The binder covers a patch of the bacterial enzyme KdsC (3-deoxy-D-manno-octulosonate 8-phosphate phosphatase) made of a strand and the helices beside it. One helix offers hydrophobic side chains among charged ones, and the other is rich in lysine.

Target sequence: MFQKLRTDLVKKLSSIKVLLVNADMIPADGEESFSDRESGDFGGIRELEKLGVKSIAFFTTTKNAVIDAVFRLGIDLIVQVVSTKAAFYSKLKSKHRVDDKEVAFIGGTLSDIPIIEKAGFSVAFPDAPLEVKAKSYYVAYGMGREAIKEVVGLIIKARSSGG

Starting minibinder, 88 residues: MSEEERRERRRVRIFRKLFRVLERRRRRGEGPAGYSLFDENLDFVEDVQRRFKRMMRRYEDAEDLSDEQEEEIAEEIIDRAEREFRRQ

The structures and effects here come from a predictive model, and real binding may differ. Each mutant carries one or more swaps in the binder and is compared with the template, the best design so far.

## Mutant 1: hydrophobic positions

What happens when V12->I, F15->N and F19->Y in the first helix join F52->W in the second? Predicted affinity falls sharply, and the starting design remains the template.

The binder shifts on the target. Position 12 loses target D68 and F71, position 15 loses I67 and I78, position 19 leaves F59, I67 and Q80, and position 52 moves from F71 to D76. Disrupted hydrophobic packing is a likely cause, though no single swap can be blamed.

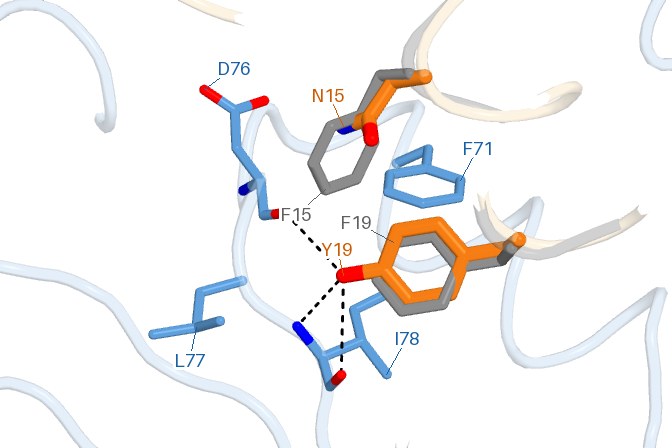
F19->Y and F15->N near target F71 and I78, with the old binder laid onto the new pose, old side chains in gray, new ones in orange and target residues in blue. Dashes in these pictures mark polar contacts in a single prediction; the discussion ignores those that don't recur across predictions.

## Mutant 2: position 39

Does D39->M, which removes a charge from the second helix, matter? Predicted affinity hardly moves, so the swap is not kept.

The aspartate forms hydrogen bonds with target Q80, V82 and S83 and a salt bridge with K91. Methionine simply rests against Q80 and V82. Binder E40 takes over the pairing with target K91, which may offset the loss.

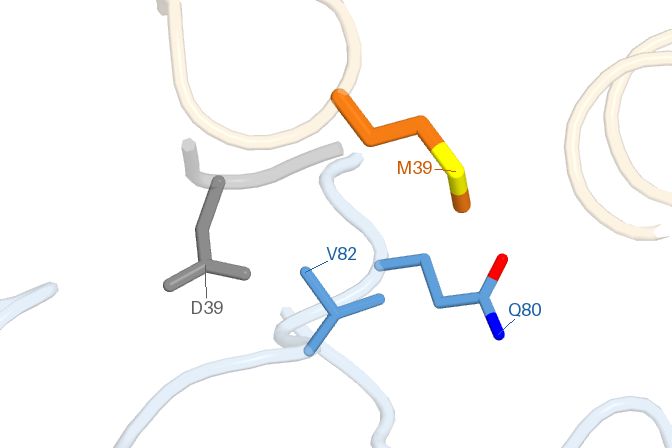
D39->M beside target Q80 and V82, with the old binder overlaid on the new pose.

## Mutant 3: position 23

What about shortening a first-helix side chain with E23->S? The predicted effect is neutral, and the template stays. Glutamate lies against T62 in a target loop, while serine has no lasting partner, suggesting that this contact contributes little.

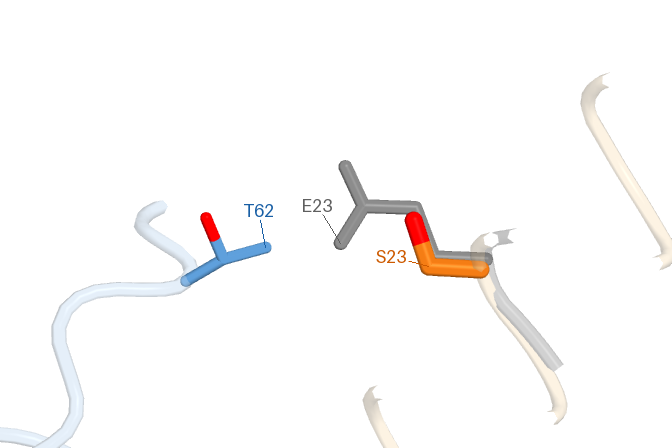
E23->S near target T62.

## Mutant 4: position 46

How does E46->L fare in the second helix? It is expected to hurt and is dropped.

Leucine still touches target L77 and K95 but cannot form glutamate's salt bridges with K54 and K95. Binder V12 and R16 also lose some packing. The lysines seem to favor an opposite charge over a purely hydrophobic neighbor.

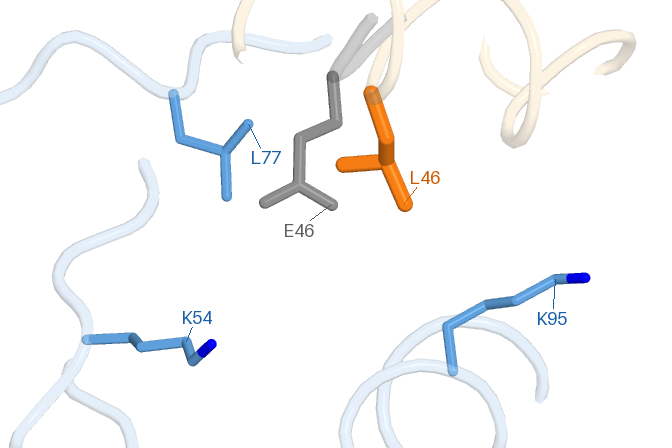
E46->L with target K54, L77 and K95.

## Mutant 5: position 52

Does adding a hydroxyl through F52->Y change anything? Predicted affinity holds steady, and phenylalanine stays. Either ring sits against target F71, and the hydroxyl finds no partner on the target.

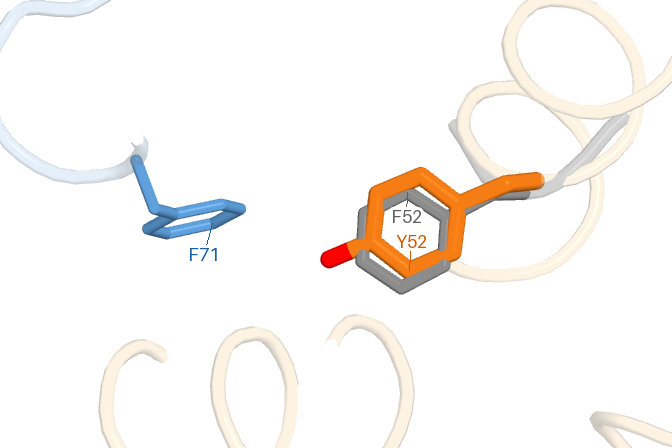
F52->Y next to target F71.

## Mutant 6: position 41

What does N41->Y do in the second helix? Predicted affinity rises, and this mutant becomes the template.

Asparagine makes no stable contact, whereas the larger tyrosine lies against target V79 and hydrogen-bonds to the backbone of Q80. This new hold on the strand apparently outweighs the packing that binder F19 and F38 lose nearby.

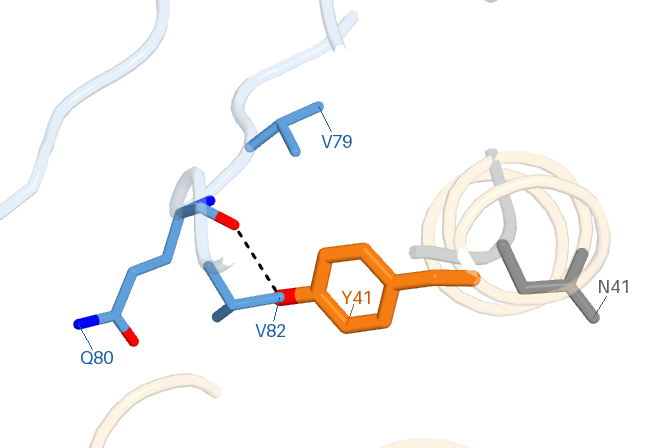
N41->Y with target V79, Q80 and V82.

## Mutant 7: charges and amides

How do R7->D, E8->L and R20->N in the first helix combine with V45->Q in the second? The predicted effect is positive, and all four enter the template.

Valine at 45 only grazes the target strand. Glutamine packs against V79 and bonds to the Q80 backbone, a bond that binder Y41 gives up. Binder N20 hydrogen-bonds to target N64, where the template's arginine has no steady partner. Position 7 stays clear of the target, and position 8 remains marginal. The new amide contacts plausibly explain the gain, but neither is tested alone.

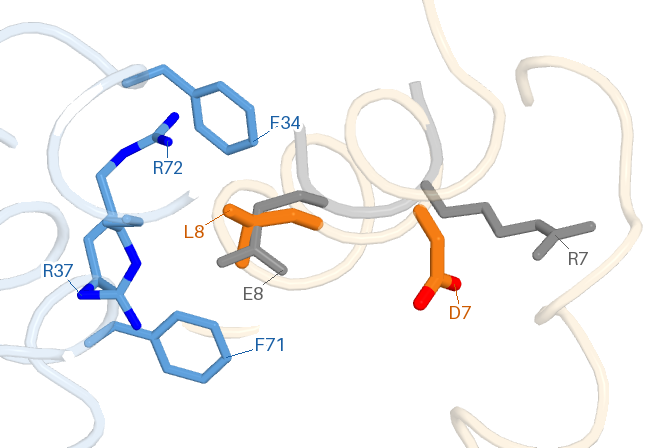
E8->L and R7->D, shown with target F34, R37, F71 and R72.

## Mutant 8: both helices

What follows from R9->E, R26->F, F38->S and Q45->V? Together they are expected to hurt, so none is kept.

Binder E9 turns a likely repulsion from target R72 into a salt bridge. However, position 26 loses target V82, position 38 loses S83 and A87, and position 45 lets go of V79 and Q80, although binder Y41 recovers its backbone bond. The losses seem to outweigh the better charge match.

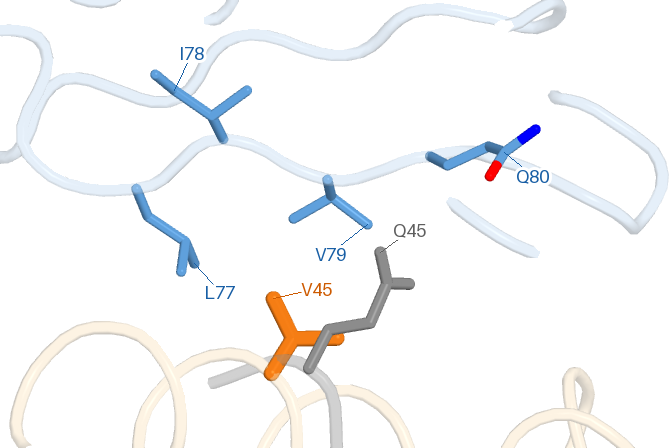
Q45->V alongside target L77, I78, V79 and Q80.

## Mutant 9: position 16

Does it matter which positive side chain the first helix carries, as in R16->K? Predicted affinity is about the same, and arginine stays. Lysine preserves both the packing against target N64, I67 and D68 and the salt bridge with D68, so either long, basic residue appears to serve.

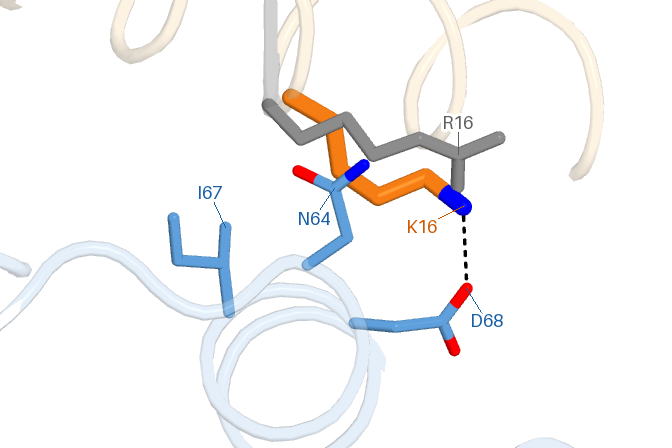
R16->K with target N64, I67 and D68.

## Mutant 10: position 22

What if L22->F puts a ring into the first helix? Predicted affinity falls, and the template keeps leucine. Neither residue holds a contact with the target, so the interface contacts do not explain this result.

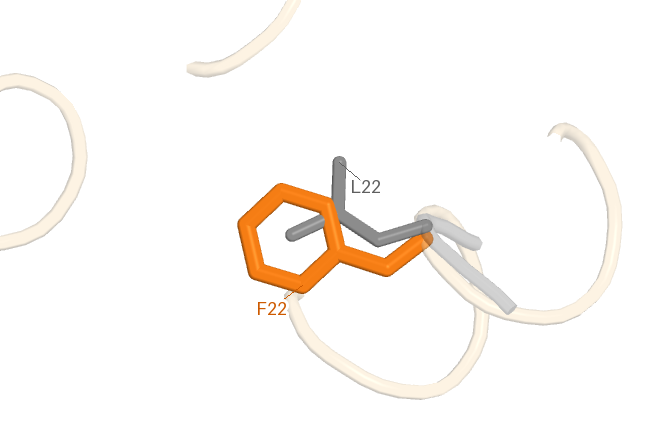
L22->F, with no target residue close enough to draw.

## Mutant 11: moving the aromatics

Where do E5->V, L8->W, F19->V and D39->Y take the design? The predicted effect is strongly negative, and the template stands.

Binder V5 removes a negative charge near target E38 and touches F34, while binder W8 spreads over target F34, R37, F71 and R72. Yet the small valine at 19 keeps only target F59 and I67, losing I78 and V79, and position 39 loses K91. Added packing at the rim evidently does not guarantee a gain, though the responsible swap is uncertain.

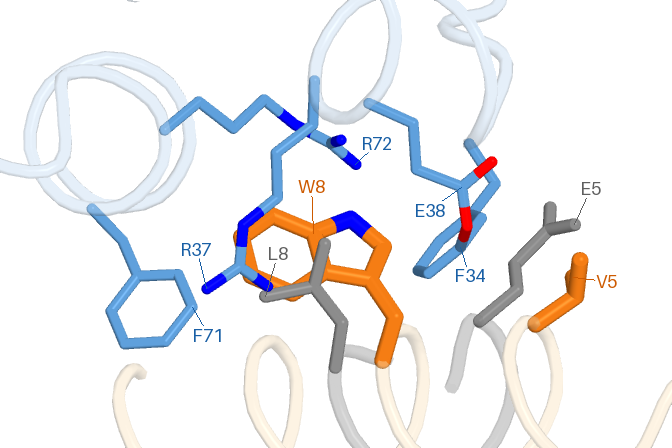
L8->W and E5->V with target F34, R37, E38, F71 and R72.

## Mutant 12: size and charge

What is the result of L8->R, R11->A, F19->M and Q45->V? Predicted affinity falls, and the set is discarded.

Binder R8 brings a positive charge near target R72, while alanine at 11 still touches F71. Methionine at 19 retains only target I67, and valine at 45 again gives up the Q80 backbone bond. Repulsion and a looser hold on the strand could both contribute.

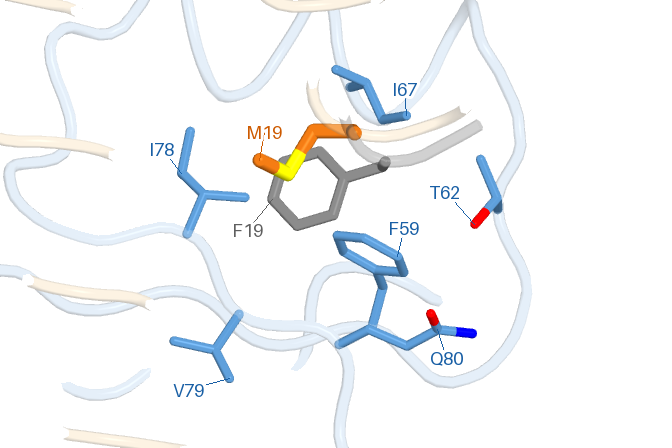
F19->M with target F59, I67, I78 and V79.

## Mutant 13: position 37

How does a binder loop respond to the new charge of L37->D? The swap is expected to make little difference and is left out. Neither side chain engages the target steadily, which fits that outcome.

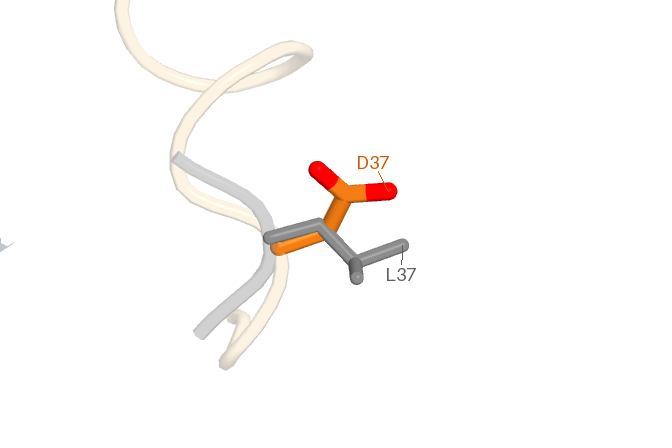
L37->D, with no target residue near enough to show.

## Mutant 14: helices and a loop

What do L8->E, F19->M, F38->S and E63->G add up to? Predicted affinity stays roughly level, leaving the template in place.

Methionine at 19 now holds target F59 and I67, though not I78 or V79, and serine at 38 loses S83 and A87. Position 8 remains marginal, and position 63 stays off the interface. Binder E23 gains contacts with target T62 and Q80, perhaps compensating. Since F19->M and F38->S are tolerated here, suspicion in mutants 8 and 12 moves toward their shared Q45->V, without proof.

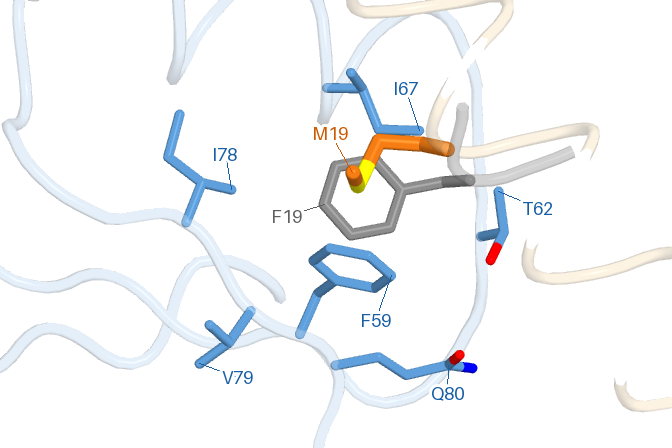
F19->M amid target F59, T62, I67, I78, V79 and Q80.

## Mutant 15: position 43

What comes of lengthening a second-helix acid with D43->E? The predicted effect is negligible, and aspartate stays. It pairs with target K91 and K95, whereas glutamate pairs only with K95, so the K91 bridge seems dispensable.

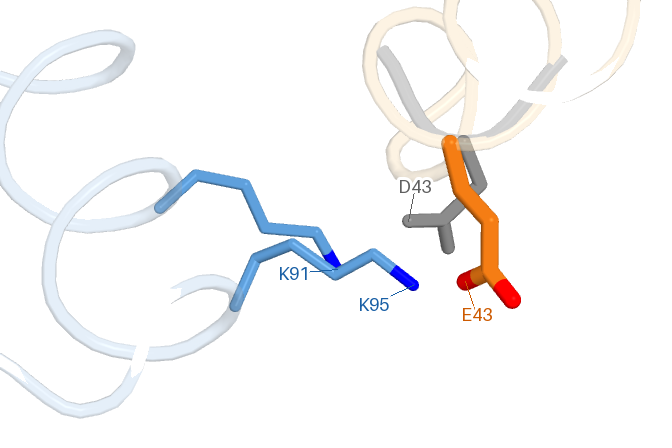
D43->E near target K91 and K95.

## The resulting design

The best design is mutant 7, which carries R7->D, E8->L, R20->N, N41->Y and V45->Q. Its predicted affinity exceeds that of the start, and its interface is modelled with confidence.

Final sequence: MSEEERDLRRRVRIFRKLFNVLERRRRRGEGPAGYSLFDEYLDFQEDVQRRFKRMMRRYEDAEDLSDEQEEEIAEEIIDRAEREFRRQ

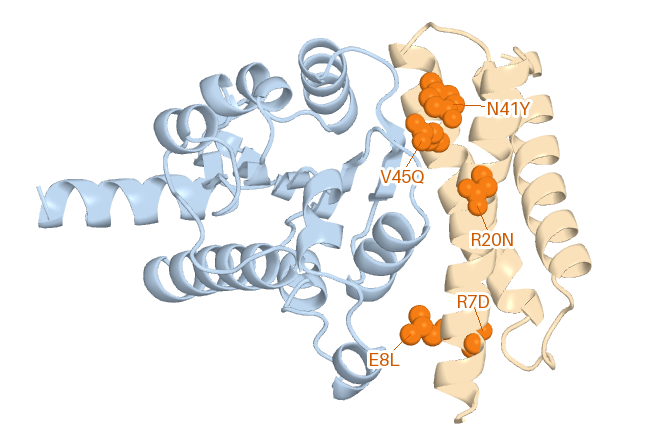
The whole final complex, with the target in pale blue, the binder in pale orange and side chains that differ from the start as orange spheres.

What does this target want from a binder? The predictions favor a hydrophobic face, supplied by binder V12, F15, F19 and F52, over target F59, I67, F71 and I78. Tyrosine is tolerated at 52, as is methionine at 19 in one combination. Beside this face, arginine or lysine at 16 complements target D68.

They also favor side chains that reach the target strand. Tyrosine at 41 is the only swap to raise predicted affinity alone, and glutamines at 45 and 49 hydrogen-bond to the strand's backbone. Toward the target's lysine-rich helix, binder L42 supplies packing while acids at 43 and 46 pair with target K95.

The predictions argue against replacing the acid at 46 with leucine, placing phenylalanine at 22, and combinations that return 45 to valine. The largest predicted losses come with sets of swaps that make 15 and 19 more polar or shrink 19 to valine, even when new contacts appear elsewhere.